# Interface mutations in an antibody Fv designed against a YHS domain-containing protein

The target is a YHS domain-containing protein from Alphaproteobacteria. The site addressed by the antibody Fv consists mostly of loops, with a few helical residues, and mixes hydrophobic surface with charged side chains.

Target sequence: MLNLALVFAVLSGVAMAGDQYVDREGRPVGGYDVVSYHTEEMPLEGLDSITAEYNGATWYFATEANRDLFVASPDVYAPAYDGHCAYALAHDRKVRTDPLAYQVVDGVLYMNFSANIQRSWEEDIPGYTERSEAHWPDHEPEPAARPSRWF

Starting Fv sequence: VH: QVQLVQSGAEVKKPGASVKVSCKASGYKIEVWSLNWMRQAPGQGLEWMGWIDQFMDETTYADKFQGRVTFTLDTSISTAYMELSRLRSDDTAVYYCARGGLEPGGSEYEKDIWGQGTLVTVSS VL: DVVMTQSPLSLPVTLGQPASISCRSSQSLVDSEGITFLHWYLQKPGQSPQLLIYLVSNRASGVPDRFSGSGSGTDFTLKISRVEAEDVGVYYCMQSMDLPFTFGQGTKLEIK

The two are predicted to dock like this:
């Protein structure tokens, strides 16, 4: 059913929530250009006029070139764990992320809940990554983490 | 192997305070949310609030705002609930519980409750 | 506050027979993404509550398949297809859509 379910979801429209983490405005990676995380010192804000659909969400890009790169190879640029906190997954928890708490490691974009959590994660990236990889299969089919509902 | 073990029963006079402890074993208490509930004798369950040190969020149900405080001591894997200005209608069994209240299906699968702590408030 | 109303409050059942517990909320428990935040707990005699069903219909780990949950919006049902002696206790519905989180009054299931 995996491929058939994806095909039918696309044909039924784009409003369906995927398993991709999105912020309160419905934007993956805080509306930043996901390709620019890999190429720039700081991510670039995406534009409402330059978009692509992927993993059940609308992604925003700073340039058409970056959008085209993403569309050609989304798995290369998309964040690990559908944009969920790498440190929390190492502890068996699916948690939202701060779009500015991140690091690209061996070509993979990892995101974390906060700057403080990012610093904790950086103390043992290989160890935490081994643990998050072990936990991710159990978390992948679950609904995406929500942005804060209470604040 | 994952457990929450609470402190023993307490008898208090009206106007006093009580501090119930909840010690976690088998996981890191600071990485998961912890909820506090109570159950008056012969009555149903009442949610008091939650603390999530990982997300730096603490929420108290409005009914308890100003009288209750949740804290963690991560060095001994222990959470505390302190309720002040006790009244006779605060007599209840108090529970700490991990999981079950935020999105992500695995948090529900991690539902673990402490054994409960009876607090009796009488003159 | 969201008011959770259970019926019946007392449920004597013959062993091996089905049981059904109703829970109604004073407002919708469905969020903007279509997720319904209604859960069921069982408190067996002398024990702490334990999660039974989460998000309407998902059985918690270790819960037998004779337990099922259903419903939508404000009306929810817990069913036990064939009651066993170990099912005795008080059943609570609980909502986590709005603060404060609230429980129903409880339904005491007894073997008659």
């Amino acid at each position: 059913m995996l491929n058939l379910a994806l095909v039918f979801a696309v044909l039924s429209g784009v409003a369906m929530a995927g398993d991709q983490y999105v912020d309160r405005e419905g934007r993956p990676v805080g509306g930043y250009d996901v390709v620019s995380y890999h190429t720039e010192e700081m991510p670039l804000e995406g534009l409402d006029s330059i978009t692509a659909e992927y993993n059940g969400a609308t992604w925003y890009f700073a340039t058409e070139a970056n959008r085209d790169l993403f569309v050609a190879s989304p798995d290369v640029y998309a964040p690990a764990y559908d944009g969920h906190c790498a440190y929390a997954l190492a502890h068996d928890r699916k948690v939202r992320t701060d779009p500015l708490a991140y690091q690209v490691v061996d070509g993979v974009l990892y995101m974390n809940f906060s700057a403080n959590i990012q610093r904790s994660w950086e103390e043992d990236i290989p160890g935490y990554t081994e643990r998050s990889e072990a936990h991710w299969p159990d978390h992948e089919p679950e609904p995406a983490a929500r942005p804060s509902r209470w604040f | 192997q994952v457990q929450l073990v609470q402190s023993g029963a307490e008898v208090k006079k009206p106007g006093a305070s009580v501090k119930v402890s909840c010690k976690a074993s088998g996981y890191k208490i600071e990485v998961w949310s912890l909820n506090w509930m109570r159950q008056a004798p012969g009555q149903g369950l009442e949610w008091m609030g939650w603390i999530d040190q990982f997300m730096d969020e603490t929420t108290y149900a409005d009914k308890f705002q100003g009288r209750v405080t949740f804290t963690l001591d991560t060095s001994i894997s222990t959470a505390y609930m302190e309720l002040s200005r006790l009244r006779s209608d605060d007599t209840a069994v108090y529970y700490c519980a991990r999981g079950g209240l935020e999105p992500g299906g695995s948090e529900y699968e991690k539902d673990i409750w402490g054994q409960g702590t009876l607090v009796t408030v009488s003159s | 506050d969201v008011v959770m109303t259970q019926s019946p409050l007392s449920l004597p059942v013959t062993l091996g027979q089905p049981a059904s517990i109703s829970c109604r909320s004073s407002q919708s428990l469905v969020d903007s993404e279509g997720i319904t935040f209604l859960h069921w707990y069982l408190q067996k005699p002398g024990q702490s509550p334990q999660l039974l069903i989460y998000l309407v219909s998902n059985r918690a780990s270790g819960v037998p398949d004779r337990f099922s949950g259903s419903g939508s919006g404000t009306d929810f049902t817990l069913k036990i297809s064939r009651v066993e002696a170990e099912d005795v206790g008080v059943y609570y519905c609980m909502q986590s859509m709005d603060l404060p989180f609230t429980f129903g009054q409880g339904t005491k299931l007894e073997i008659k």

All structures, and every gain, loss or lack of change described here, are computed rather than measured. Numbering is sequential along each chain and follows no antibody scheme. Binder residues are labelled heavy or light, and unlabelled residues belong to the target. Each design derives from, and is compared with, the best design so far, called the parent.

In the starting complex, heavy F54 and heavy M55 cover a patch formed by Y87, A88, V95, F113 and I117. Beside it, heavy D52 and heavy E57 form salt bridges with R93 and R96, respectively. The light chain meets the target's C-terminal segment at R146, R149 and W150.

## Heavy CDR2 and the hydrophobic patch

For heavy S33P/F54L with light M97R/L99Y, the prediction is enhanced binding. Heavy P33 rests against R93, which the serine only grazed, while heavy L54 trades the phenylalanine's broad coverage of the patch for Y87 and H91. Light R97 loses the backbone hydrogen bond to R149 and lies near the like-charged R24, and light Y99 gives up packing on W150. The pose shifts, and these mixed changes do not clearly explain the gain. This design becomes the parent.

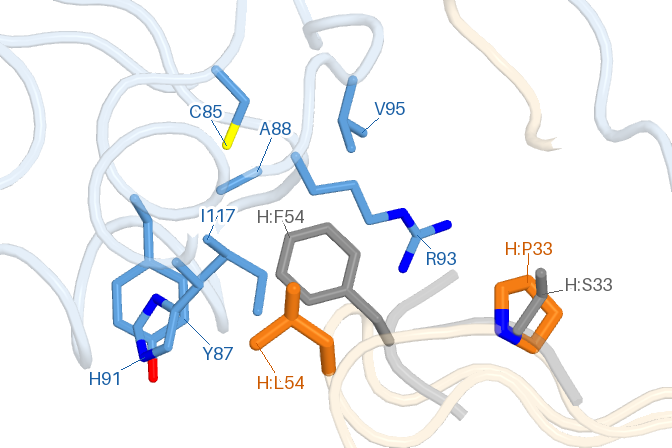
Heavy F54L and S33P are shown near target Y87, H91 and R93, with old side chains in gray, new ones in orange and target residues in blue. Only one of the repeated predictions is pictured each time, with dashes for its possible hydrogen bonds; only those that persist from model to model count as bonds in the text.

In this binder, heavy M55A/E57T/P103D with light E33D is predicted to reduce binding sharply. Heavy A55 keeps F113 but no longer reaches A88 or V95, heavy T57 loses the salt bridges to R96 and R149, and heavy D103 leaves W150. In the shifted pose, light D33 pairs with R146, which apparently cannot offset the lost packing and charge pairing. The parent is retained.

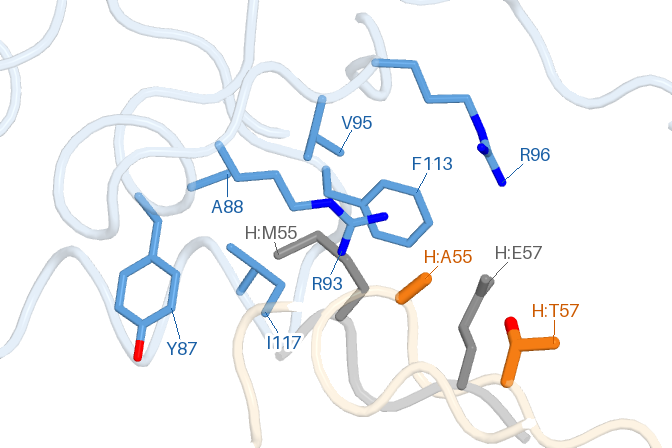
Heavy M55A/E57T is shown with target A88, V95, R96 and F113.

Relative to the parent, heavy L54F/E57Q is expected to be detrimental to binding. The pose moves and the phenylalanine again spans the patch, but heavy Q57 forfeits the glutamate's salt bridges and its contact with F113. Glutamine is similar in size but neutral, so the missing charge is a plausible cause, although neither mutation is tested alone.

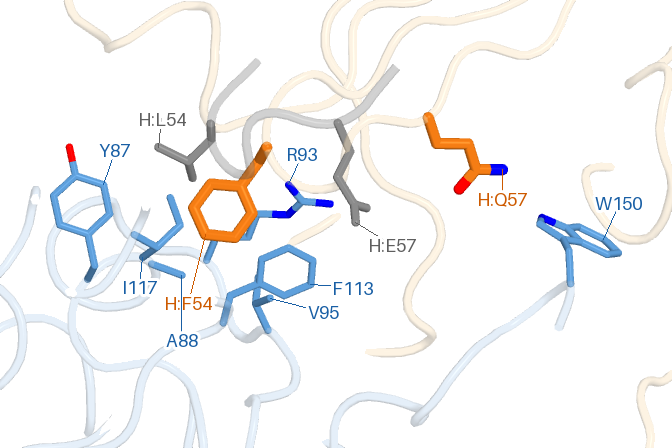
Heavy L54F/E57Q is shown with target Y87, V95, F113 and W150.

The computed affinity of heavy M55L/G105R with light S32I is improved over the parent. Heavy L55 keeps the methionine's contacts with V95 and F113, though not A88. Heavy R105 lies against E142 and light I32 against R24, where the smaller residues made only glancing contact. The added surface may account for the gain, and all three mutations are carried forward.

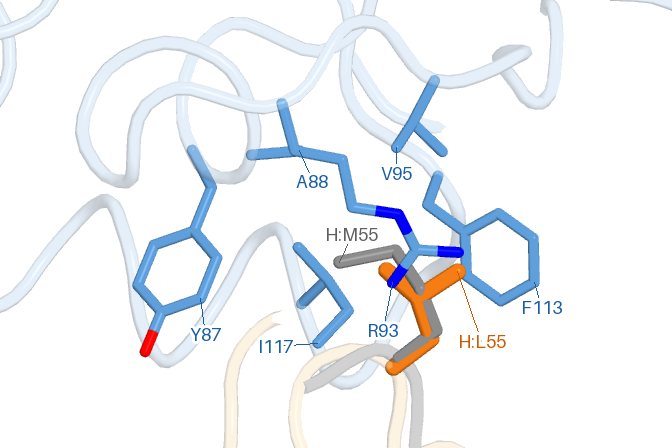
Heavy M55L is shown with target A88, V95, F113 and I117.

## The C-terminal segment and the flanking loops

With heavy N35L/L55V/L101Y and light E33Y, the Fv is predicted to bind far less avidly. The shorter heavy V55 loses V95. Heavy L35 gains W150 and F151, heavy Y101 stays on F151, and light Y33 meets R146 instead of P147. As the pose shifts, heavy E57 parts from R149 and light I32 from R24, suggesting that the new packing comes at the expense of existing contacts.

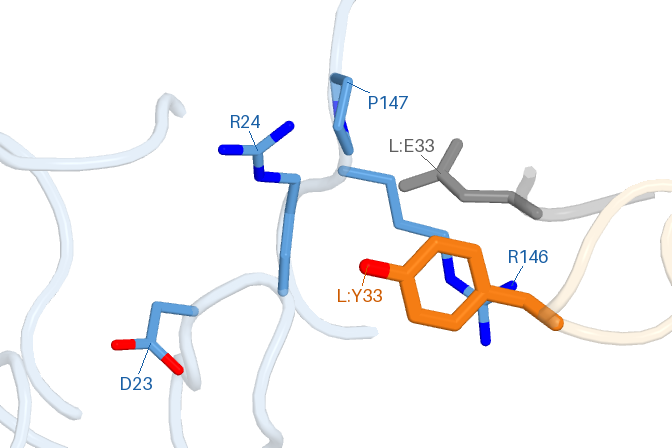
Light E33Y is shown with target D23, R24, R146 and P147.

Predicted affinity for heavy L101I with light F101K stays about the same. Heavy I101 only brushes W150 and F151, whereas the leucine packed against F151, and light K101 takes over the phenylalanine's contact with F151. This region seems tolerant of these exchanges, and the parent is kept.

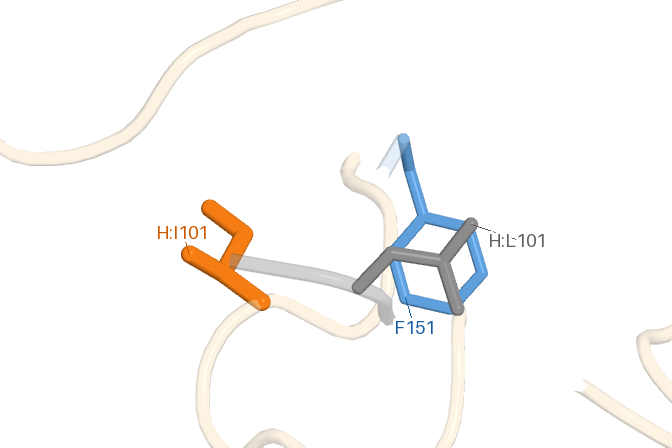
Heavy L101I is shown beside target F151, with the old binder superposed on the new pose.

For heavy L54G/P103I/Y108F with light S96G, the prediction is greatly reduced binding. No reliable pose emerges, so new contacts cannot be assigned. In the parent, heavy L54 touches Y87, A88, H91 and R93, and light S96 touches F151, while heavy P103 and heavy Y108 make little or no contact. Removing the leucine side chain may cost packing, and adding glycines while removing a proline may loosen the loops.

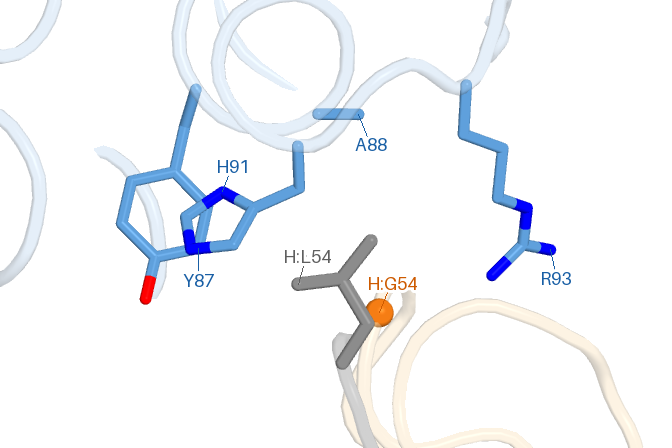
Heavy L54G is superposed on the parent's pose beside target Y87, A88, H91 and R93.

In this binder, light E33H/F37Y is predicted to boost binding. Light Y37 packs against R146, which the phenylalanine scarcely reached, while light H33 leaves P147 and only skims V22. The pose adjusts so that heavy L101 gains a backbone hydrogen bond to R146 and heavy W50 loses R149. Closer engagement of R146 is a reasonable explanation, since aromatic rings suit the flat end of an arginine. Both mutations enter the parent.

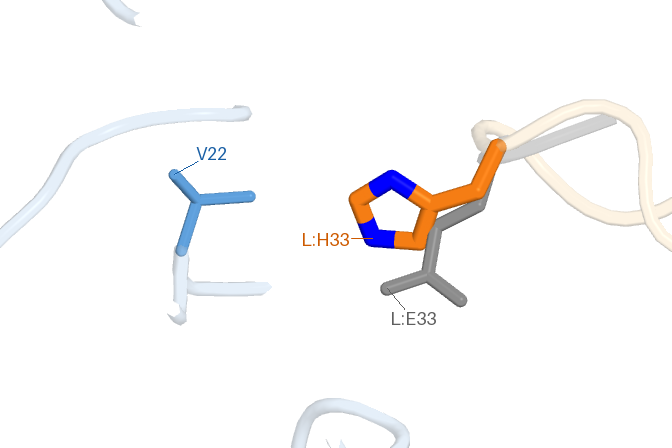
Light E33H is shown near target V22, with the old binder superposed on the new pose.

Heavy E57Q/G104L with light Y37L is expected to be highly detrimental relative to this parent. Heavy Q57 still touches F113 but loses the salt bridge to R96. Heavy L104 gains K94 and P143, and light L37 remains on R146, yet heavy L101 loses its hydrogen bond and heavy E102 leaves A145. Both the lost charge and a disturbed heavy CDR3 could contribute.

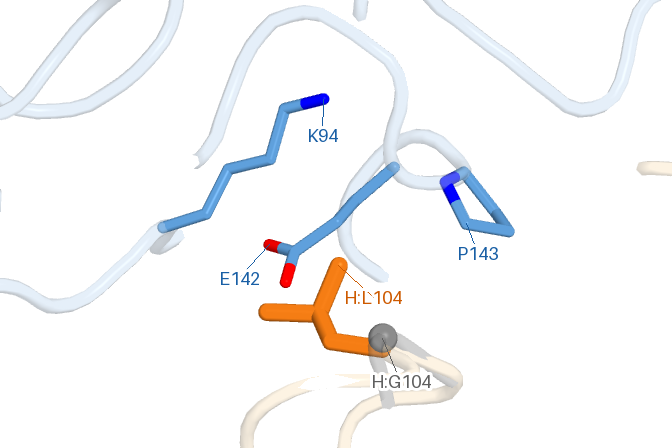
Heavy G104L is shown with target K94, E142 and P143.

The computed affinity of light R97M/Y99V is essentially retained from the parent. Light M97 preserves the backbone hydrogen bond to R146 and removes a positive charge beside it. Light V99, however, loses the tyrosine's packing on R149, and the hydrogen bond from heavy L101 disappears. These effects may cancel, and neither mutation is kept.

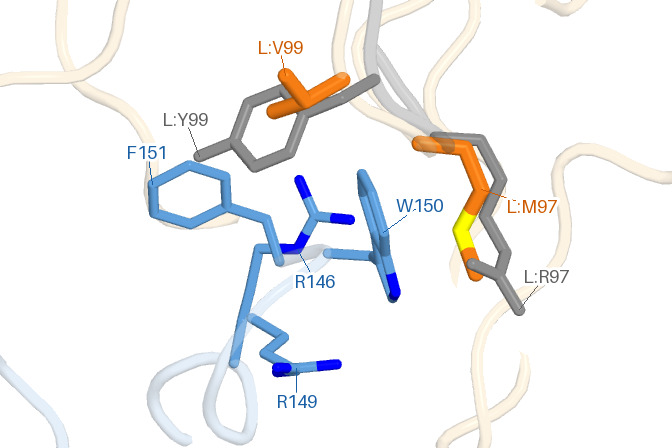
Light R97M/Y99V is shown with target R146, R149, W150 and F151.

## The surface around target R93

With heavy P33D/D52R/K110R, the Fv is predicted to bind much less avidly. Heavy R52 replaces a salt bridge to R93 with a like charge, and heavy R110 makes no stable contact. Heavy D33 and heavy E107 pair with R93 in the shifted pose, but contacts with I117, A145 and R146 are lost. Repulsion at heavy position 52 is a likely contributor.

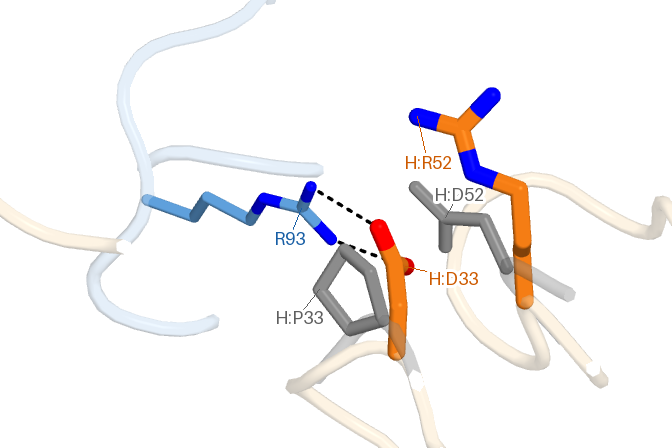
Heavy D52R and P33D are shown around target R93.

Predicted affinity for the heavy L54Y/P103S/G104V variant falls steeply. The complex cannot be modelled with confidence, so its contacts offer no explanation. The mutations alter separate parts of the parent's interface: heavy L54 against Y87, H91 and R93, and heavy P103/G104 beside P143.

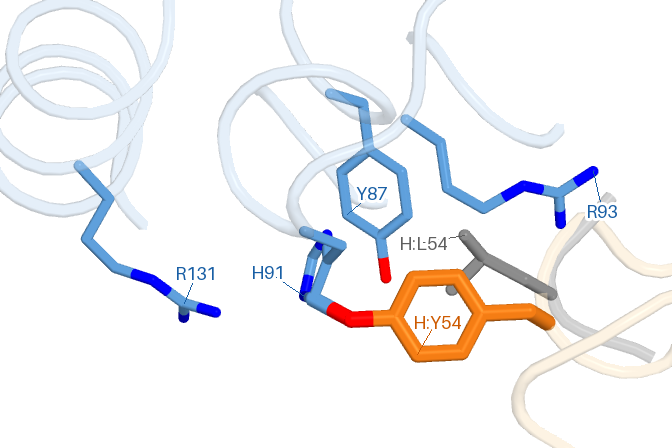
Heavy L54Y is shown with target Y87, H91, R93 and R131.

For heavy V31A with light Y37H, the prediction is reduced binding. Heavy A31 keeps the backbone hydrogen bond to R93 but lacks the valine's reach to H91. Light H37 still meets R146, while heavy E102 loses A145 and its hydrogen bond to the R146 backbone. New packing by heavy P103 and light H33 apparently does not compensate.

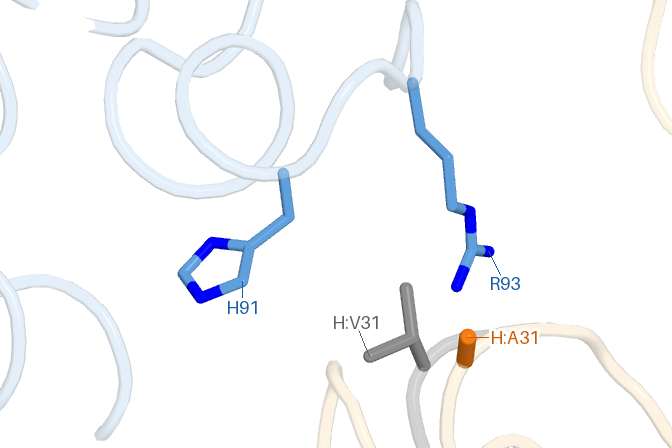
Heavy V31A is shown with target H91 and R93.

In this binder, heavy P33S/L54F/L55K/R105G is predicted to reduce binding severely. Three mutations restore starting residues: heavy S33 largely releases R93, heavy F54 spreads over the patch, and heavy G105 remains marginal. Heavy K55 loses V95 and I117 and brings positive charge close to R93 and R96, and the pose shifts. Lysine seems poorly suited to a hydrophobic surface bordered by arginines, though its effect is not isolated.

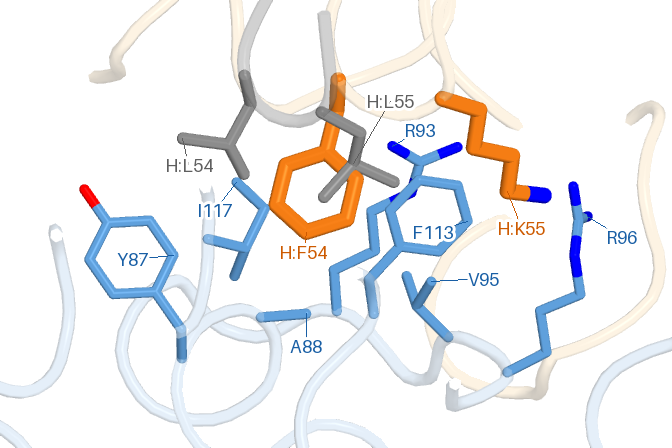
Heavy L54F/L55K is shown with target Y87, R93, V95, R96 and F113.

Relative to the parent, heavy P33A/L54F/E57T is expected to be strongly detrimental. Heavy A33 hardly reaches R93, and heavy T57 loses both R96 and F113. Heavy F54 extends to A88, V95 and I117 but leaves H91 and R93, while heavy L55 loses I117. Broader aromatic coverage again appears unable to make up for the accompanying losses.

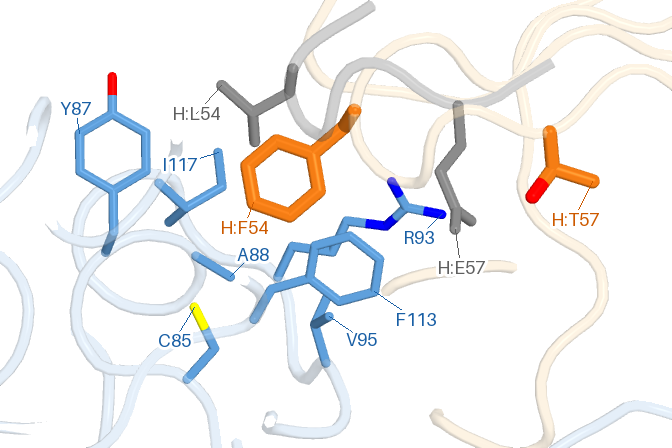
Heavy L54F/E57T is shown with target Y87, A88, V95, F113 and I117.

The computed affinity of heavy V31D/D52Y/L54S/P103V is greatly diminished versus the parent, and no dependable pose is obtained. The mutations remove the acid paired with R93, put polar groups where heavy V31 and heavy L54 touched H91, and replace the proline against P143. Any of these could contribute.

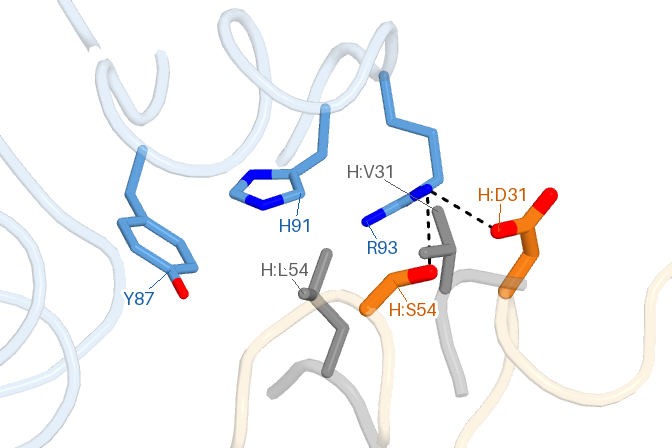
Heavy L54S and V31D are shown with target Y87, H91 and R93.

## The interface as a whole

The best design carries heavy S33P/F54L/M55L/G105R and light S32I/E33H/F37Y/M97R/L99Y. It is predicted to bind far better than the starting Fv, and its interface is modelled with confidence.

Final Fv sequence: VH: QVQLVQSGAEVKKPGASVKVSCKASGYKIEVWPLNWMRQAPGQGLEWMGWIDQLLDETTYADKFQGRVTFTLDTSISTAYMELSRLRSDDTAVYYCARGGLEPGRSEYEKDIWGQGTLVTVSS VL: DVVMTQSPLSLPVTLGQPASISCRSSQSLVDIHGITYLHWYLQKPGQSPQLLIYLVSNRASGVPDRFSGSGSGTDFTLKISRVEAEDVGVYYCMQSRDYPFTFGQGTKLEIK

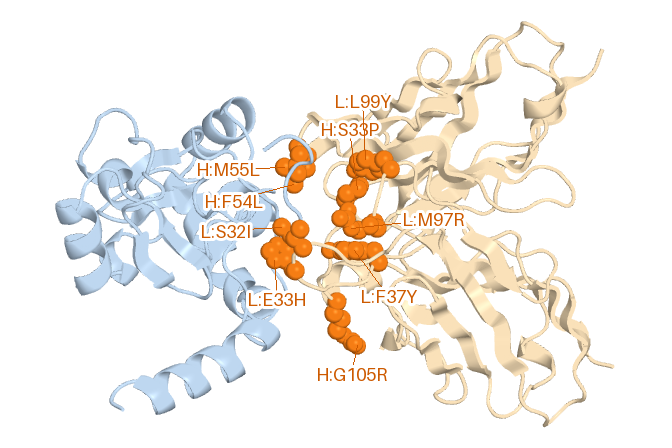
The final complex is shown with the target in pale blue, the binder in pale orange and side chains that differ from the start as orange spheres.

Because every design combines mutations, preferences at single positions are inferences. The predictions favor acids at heavy 52 and 57, facing R93 and R96, with leucines at heavy 54 and 55 covering Y87, H91, V95, F113 and I117. Compact nonpolar residues, heavy V31 and heavy P33, complete the packing around H91 and R93 alongside heavy W32. Toward the C-terminus, they favor light Y37 against R146, backbone hydrogen bonds to that arginine, and an unaltered heavy P103/G104 beside P143. Light I32 adds packing on R24, while light 97 and 99 appear more permissive.

The predictions disfavor positive charge at heavy 52 or 55, a neutral residue at heavy 57, smaller side chains at heavy 31, 54 or 55, and replacement of heavy P103. Aromatic bulk at heavy 54 shows no predicted advantage in the combinations tried, even when it covers more of the patch.